Side-chain changes in a minibinder against Pseudomonas 6-phosphogluconate phosphatase

The starting design is a 66-residue minibinder, rich in acidic residues, with no reliably predicted position on its target, 6-phosphogluconate phosphatase from Pseudomonas. All structures and binding outcomes here are computational estimates, and none has been measured.

Target sequence, possibly one domain of the enzyme: MNIAGVIFDCDGTLVDSERLAAGLLREILHQHQVLLSVEEVLQRFRGVQFALCLEGLCRDYPWLPSDEIETEFRARTLPLLRERLEEMPGAVDFVRNLALPKCVASNGPRSKIETCLSTVGLLDVFHGLIVSAYEVQSWKPSPVLIEHAAELLGLPPTQCLLVEDSVPGVEAGLGAGAQVAGYGDTDFSAFMGNANFHRVKDFGELRELVQRIS

Starting binder: MLTDLEKKEMYEIAKEALENGGTSESSSGEEREISEEEIDSALAYEEGEPYDEADLEEIYYEFVLR

This is the structural model for those sequences.
Amino acid sequence: MNIAGVIFDCDGTLVDSERLAAGLLREILHQHQVLLSVEEVLQRFRGVQFALCLEGLCRDYPWLPSDEIETEFRARTLPLLRERLEEMPGAVDFVRNLALPKCVASNGPRSKIETCLSTVGLLDVFHGLIVSAYEVQSWKPSPVLIEHAAELLGLPPTQCLLVEDSVPGVEAGLGAGAQVAGYGDTDFSAFMGNANFHRVKDFGELRELVQRIS
Amino acid sequence: MLTDLEKKEMYEIAKEALENGGTSESSSGEEREISEEEIDSALAYEEGEPYDEADLEEIYYEFVLR
Repeated sequence: MNIAGVIFDCDGTLVDSERLAAGLLREILHQHQVLLSVEEVLQRFRGVQFALCLEGLCRDYPWLPSDEIETEFRARTLPLLRERLEEMPGAVDFVRNLALPKCVASNGPRSKIETCLSTVGLLDVFHGLIVSAYEVQSWKPSPVLIEHAAELLGLPPTQCLLVEDSVPGVEAGLGAGAQVAGYGDTDFSAFMGNANFHRVKDFGELRELVQRIS
Repeated sequence: MLTDLEKKEMYEIAKEALENGGTSESSSGEEREISEEEIDSALAYEEGEPYDEADLEEIYYEFVLR
């Protein structure tokens, strides 16, 4: 097994946008007498549409003013993304020390991808190395985005490692014939029988994987 | 406040929706509706006419952030 390039997802893989959003929601909930930790909010929020998360919260805490919460969350999210977004732990050091060719493949528009990468100090690394689903007109879990990312690197997908924190992203990578590192805490149990799938909990384990298969 | 690049992207989403009966795809890969008011504002932005920036911010929230 021999990879020659790495394709990174952005949200939840390089940048901790989920924790940022959960922290904001926690602050708003505290204003309404719902005292959850960031981790408790993350467990409800991660991988779930905000409207469904809020619906569940209002079911558990019937005094919550759902429209008011949604309005405040929307208004504050974009400024926070620009000002306070942090890297996933160890992501920047890993990327800057990675000797292999690398790019970003994301379902988001280019402007959001570039803003996120700029905020965490990675935009210079990925200049000219970003693939957006909005430009390709195909979104994960379709493999087409990953095929375009491999083409950007000048590699067949079978020589690429995709790093992803989401089920649709893993499906896209495996569908393209890439090796896939499932990052973080997502339930990837459905993929554990696939020889092209690798579970990595953090960037330390990702480093070990890359050393083994490159 | 959205940058000019972000506003241009919201225009492209709105234009796609206009061509597809009021829907376009979000970052989650789901088709979502854009209101007539939001479409009108995005078109006005592109034409250099007065527009409601809050309408473009709503498109951004629904299609890019969630």

Each step mutates the best design so far, called the reference, and is compared with it. Mutations are always in the binder.

1. After G29Y, Y61H and E62D, the predicted affinity for the target is lower. A glycine in the binder's second strand becomes a bulky aromatic, while its third helix gets a smaller, more polar ring and a shorter acid. Neither version settles convincingly on the target, so contacts cannot show which mutation is costly. The start remains the reference.

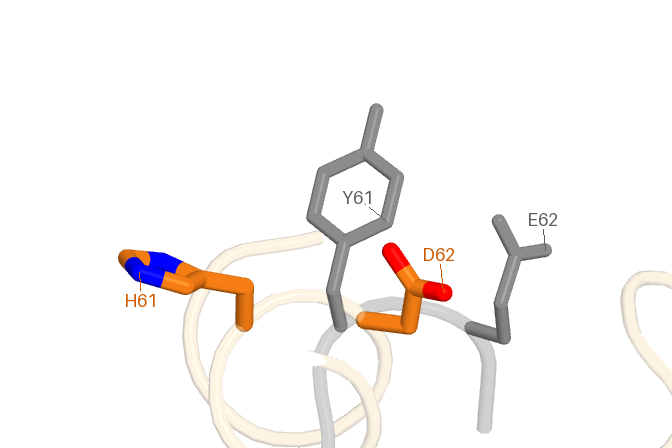
Y61H and E62D with the binders superimposed, old side chains in gray and new in orange; target residues, blue when shown, are too distant to draw. Throughout, dashed lines are the polar contacts of just the one model drawn; some don't hold up in repeat predictions, and the text doesn't count them.

2. Per the model, L2K, L5A and E62F together probably impair recognition of the target. The binder gives up two leucines near its N-terminus, and its third helix trades an acid for an aromatic ring. This shifts hydrophobic surface along the chain, but without a dependable placement the loss goes unexplained. All three are dropped.

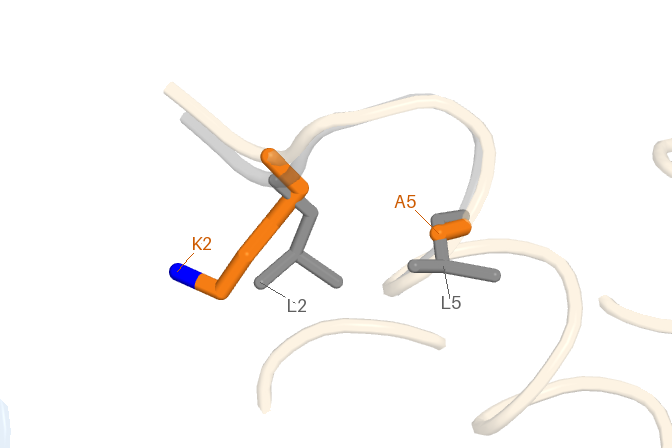
L2K and L5A with the binders superimposed and no target residue near enough to show.

3. The E62W form of the binder is predicted to grip the target less tightly. On its own this time, position 62 exchanges a carboxylate for a large indole. The binder still has no clear seat on the target, so I can only infer that bulk here, or losing the charge, is unhelpful. Glu62 stays.

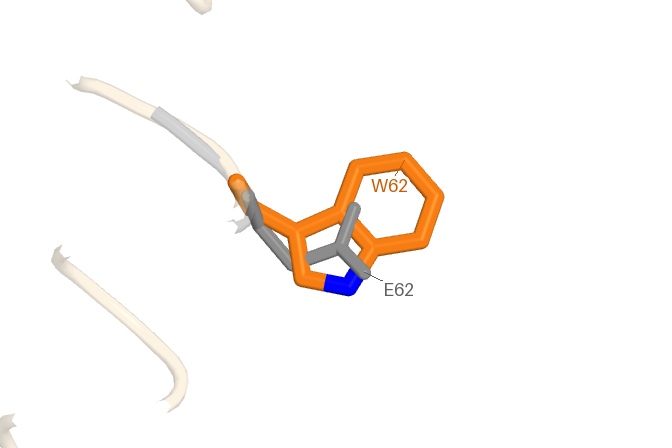
E62W with the binders superimposed and no target residue within drawing range.

4. The computed binding outcome for L65F, compared with the reference, is a wash. This third-helix position stays hydrophobic but takes a wider, flatter side chain. The ring alone is not enough to give the binder a well-defined position, and the mutation is not carried forward.

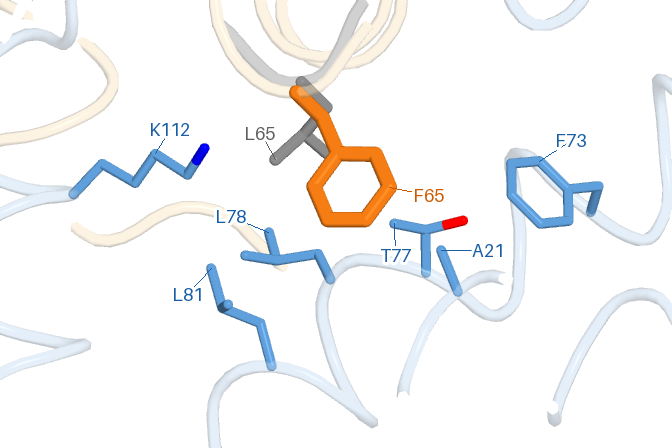
L65F with target residues including Ala21, Phe73, Thr77 and Leu81.

5. S27P is modelled as a probable impairment of binding. Proline stiffens this binder loop and removes both a hydroxyl and a backbone NH that could donate hydrogen bonds. Any of these might matter, but the docking is too uncertain to tell. Ser27 is kept.

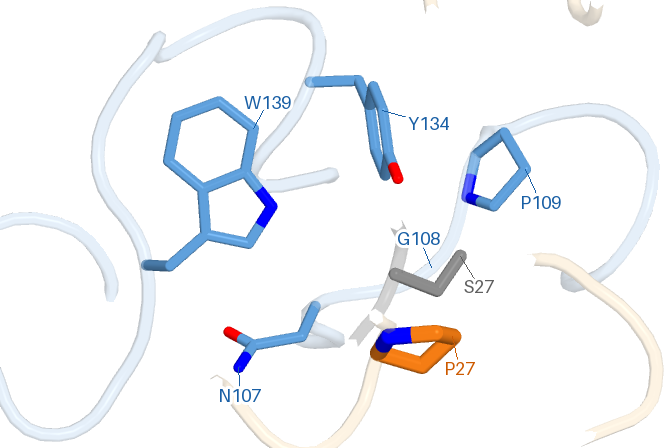
S27P with target Asn107, Gly108, Pro109, Tyr134 and Trp139.

6. For E6I, S27F and R32L, the predicted verdict is destabilizing for binding. Polar side chains in the binder's first helix, a loop and the second strand all turn hydrophobic. Such groups generally pay off only against a matching surface, and no trustworthy fit emerges here. The reference is unchanged.

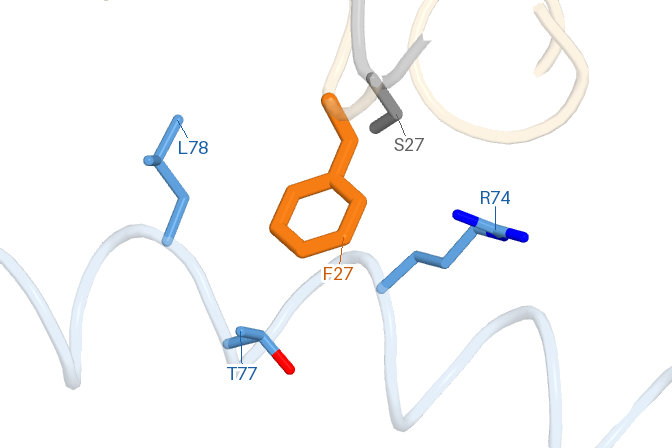
S27F with the binders superimposed, alongside target Arg74, Thr77 and Leu78.

7. After E6L and I13Y, the expected affinity is lower. Both sit in the binder's first helix, which loses an acid and swaps a branched aliphatic side chain for a phenol. There are no reliable contacts to compare, so the two effects cannot be separated, and neither mutation is kept.

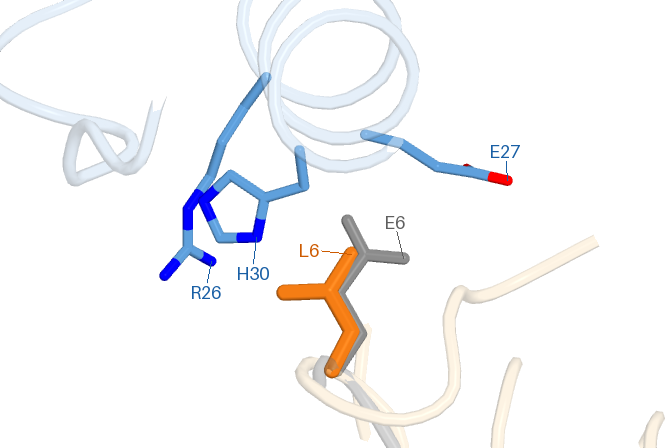
E6L with the binders superimposed, alongside target Arg26, Glu27 and His30.

8. Per the model, M1R with E25Q probably enhances recognition, and the binder now takes up a definite position. Its Arg1 makes a backbone hydrogen bond to target Arg82. Its Gln25, in the first strand, makes one to target Tyr134 and rests against Trp139.

Backbone bonds do not call for these particular side chains, so the benefit may come from making a very acidic binder less negative. Neither mutation can take the credit alone. This variant becomes the reference.

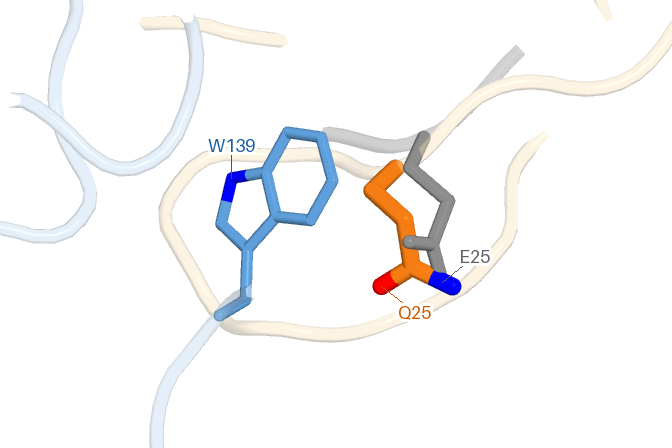
E25Q with target Trp139.

9. The Y61F, E62D and L65F form of the binder is predicted to grip more tightly. All three lie in its third helix. Tyr61 leans on target Arg74, whereas Phe61 also meets target Phe50 and Phe73, a nonpolar setting that plausibly suits a ring without a hydroxyl. Binder Glu62 sits near the like charge of target Glu70, while the shorter Asp62 forms a salt bridge with target Arg74. Binder Leu65 touches target Thr77, and Phe65 extends that contact to Ala21 and Phe73.

Elsewhere, binder Arg32 now lies against target Gln49, and binder Arg66 pairs with target Glu18 and contacts Phe45. L65F is neutral in step 4 and E62D belongs to a losing set in step 1, so their value may depend on the surrounding sequence. All three go into the new reference.

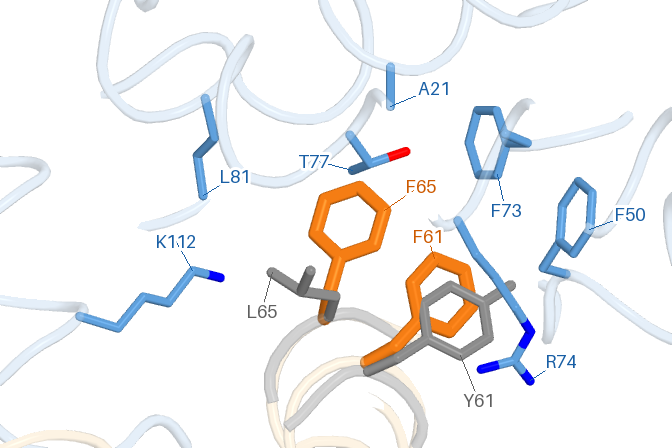
Y61F and L65F with target residues including Ala21, Phe50, Phe73, Arg74 and Thr77.

10. The computed binding outcome for R1S with L2R is a large loss. In the reference, binder Arg1 has its backbone bond to target Arg82, and binder Leu2 only grazes target Leu78 and Arg82. The variant can no longer be placed with confidence. Moving the arginine along by one residue may bring its charge too close to Arg82, though the serine could also contribute. Both are dropped.

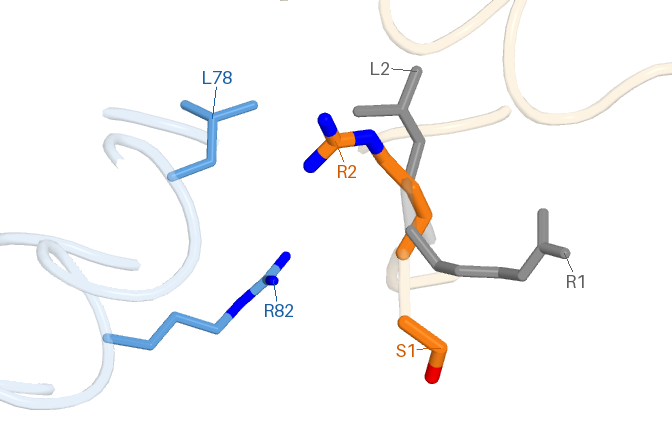
R1S and L2R with target Leu78 and Arg82.

11. L5Y is modelled as a probable impairment, and a large one. In the binder's first helix, tyrosine contacts target Ser111 just as leucine does. The damage appears elsewhere: binder Glu9 loses its packing against target Pro109, and binder Ser27 loses a hydrogen bond to target Tyr134. My reading is that the larger ring nudges the binder out of register. Leu5 stays.

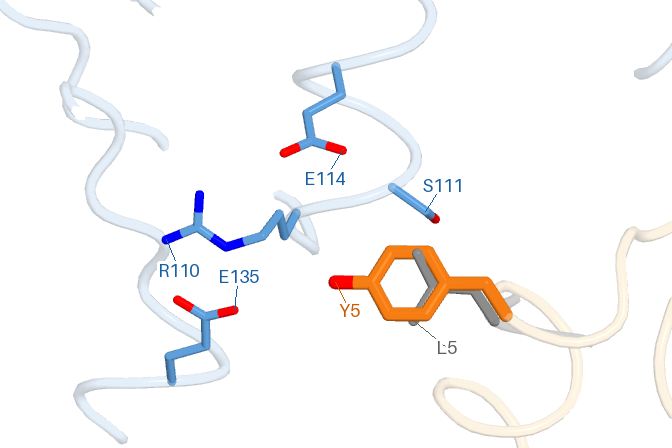
L5Y with target Arg110, Ser111, Glu114 and Glu135.

12. For R1M, Q25E and E58Q, the predicted verdict is destabilizing for binding. The first two undo step 8, yet the backbone bonds to target Arg82 and Tyr134 and the contact with Trp139 survive. In the binder's third helix, Glu58 forms a salt bridge with target Arg74, which neutral Gln58 only brushes. A new contact between binder Phe65 and target Phe45 does not make up the difference. The broken salt bridge is a plausible cause, but the charge changes at positions 1 and 25 may share the blame. The reference stands.

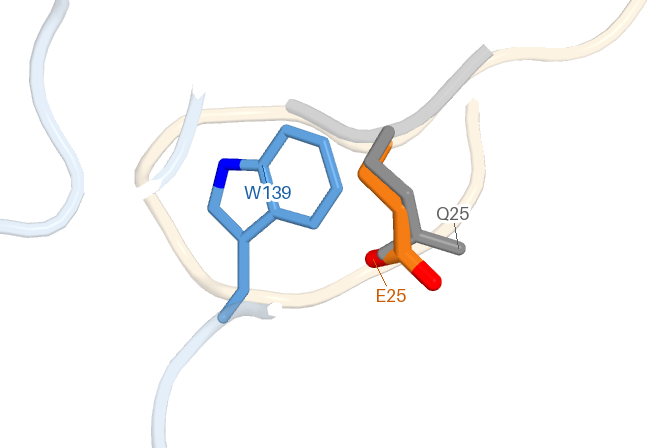
Q25E with target Trp139.

13. After Q25K, the predicted affinity is higher. Like glutamine, lysine in this strand makes a backbone bond to target Tyr134 and lies against Trp139, while binder Ser27 actually gives up a hydrogen bond to Tyr134. The contacts therefore do not explain the gain. Lysine's long chain and positive tip may suit the indole ring, or the overall charge may help. Lys25 joins the reference.

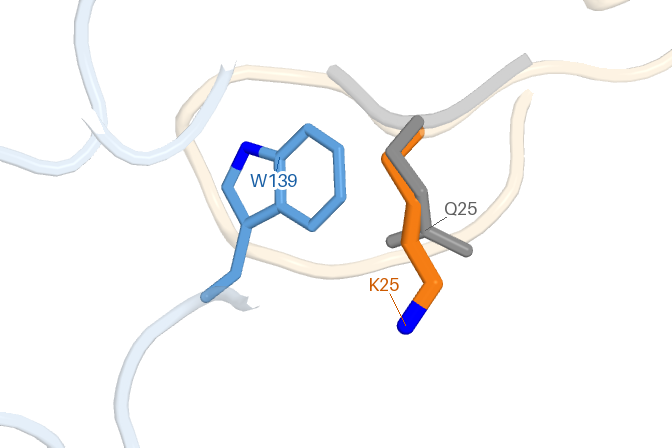
Q25K with target Trp139.

14. Per the model, R1E, E6K and F61L together probably impair recognition severely, leaving no dependable binding mode. In the reference, binder Arg1 and Glu6 both engage target Arg82, through a backbone bond and a salt bridge respectively. Binder Phe61 nestles among target Phe50, Phe73, Arg74 and Thr77. Lysine at position 6 would be expected to repel Arg82, and leucine may fill the aromatic site poorly, but neither effect is isolated from the charge reversal at position 1. None is kept.

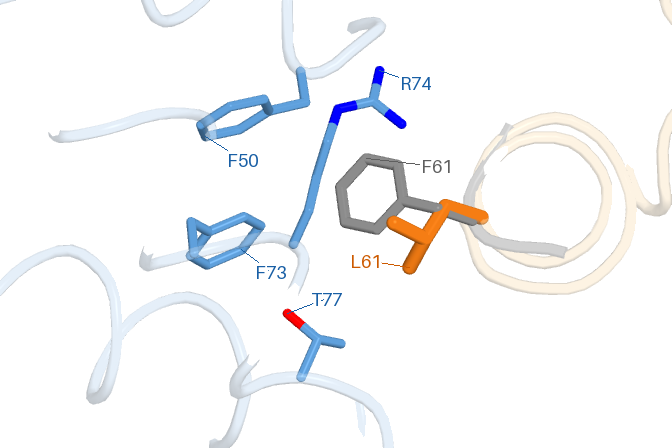
F61L overlaid on the reference pose, with target Phe50, Phe73, Arg74 and Thr77.

15. The V64D form of the binder is predicted to grip far less tightly. Val64, in the third helix, sits against target Pro109 and Lys112, and with aspartate the binder's position becomes uncertain. A nearby lysine can make an acid look attractive, but valine probably uses the nonpolar part of that side chain along with the proline ring. Burying a carboxylate there would be costly, and aspartate may also weaken the helix. Val64 stays.

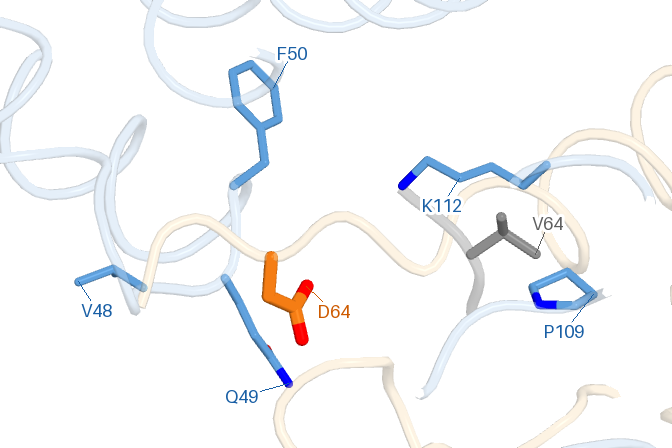
V64D overlaid on the reference pose, with target Val48, Gln49, Phe50, Pro109 and Lys112.

The best design overall is the one from step 13. It carries M1R, E25K, Y61F, E62D and L65F relative to the start, and its predicted binding is far better, with a confidently modelled interface.

Final binder: RLTDLEKKEMYEIAKEALENGGTSKSSSGEEREISEEEIDSALAYEEGEPYDEADLEEIYFDFVFR

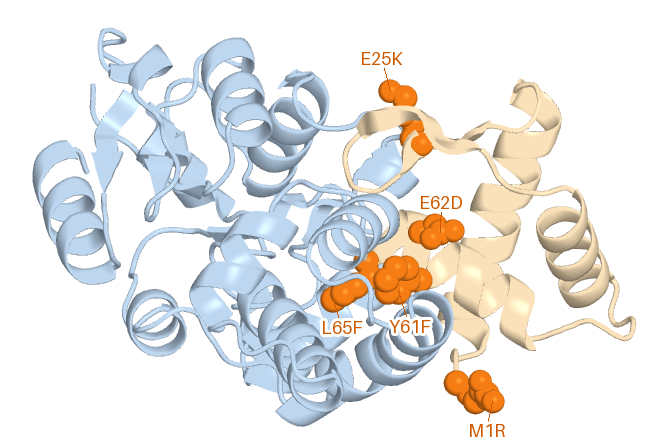
The final complex, with the target in pale blue, the binder in pale orange and side chains that differ from the start as orange spheres.

For this target, the predictions favor a third helix that combines nonpolar packing with well-placed acids. Binder Phe61 and Phe65 cover the target patch formed by Ala21, Phe50, Phe73 and Thr77. Binder Tyr60 meets target Leu78, and the compact Val64 fits against target Pro109 and Lys112. Around them, binder Glu58 and Asp62 pair with target Arg74, and binder Arg66 with target Glu18.

In the binder's first helix, the favored arrangement has Leu5 against target Ser111, an acid at position 6 for target Arg82, Glu9 hydrogen bonding to target Arg110 and Ser111, and Ile13 against target Tyr134. Binder residues 25 to 27 add backbone bonds to target Asn107, Tyr134 and Trp139, with lysine preferred over glutamine at position 25.

The predictions argue most clearly against tyrosine at binder position 5 and aspartate at 64, and, in the starting sequence, against proline at 27 and tryptophan at 62. With less certainty, because those mutations come in groups, they also disfavor positive charges at positions 2 and 6, a neutral side chain at 58 and loss of the ring at 61.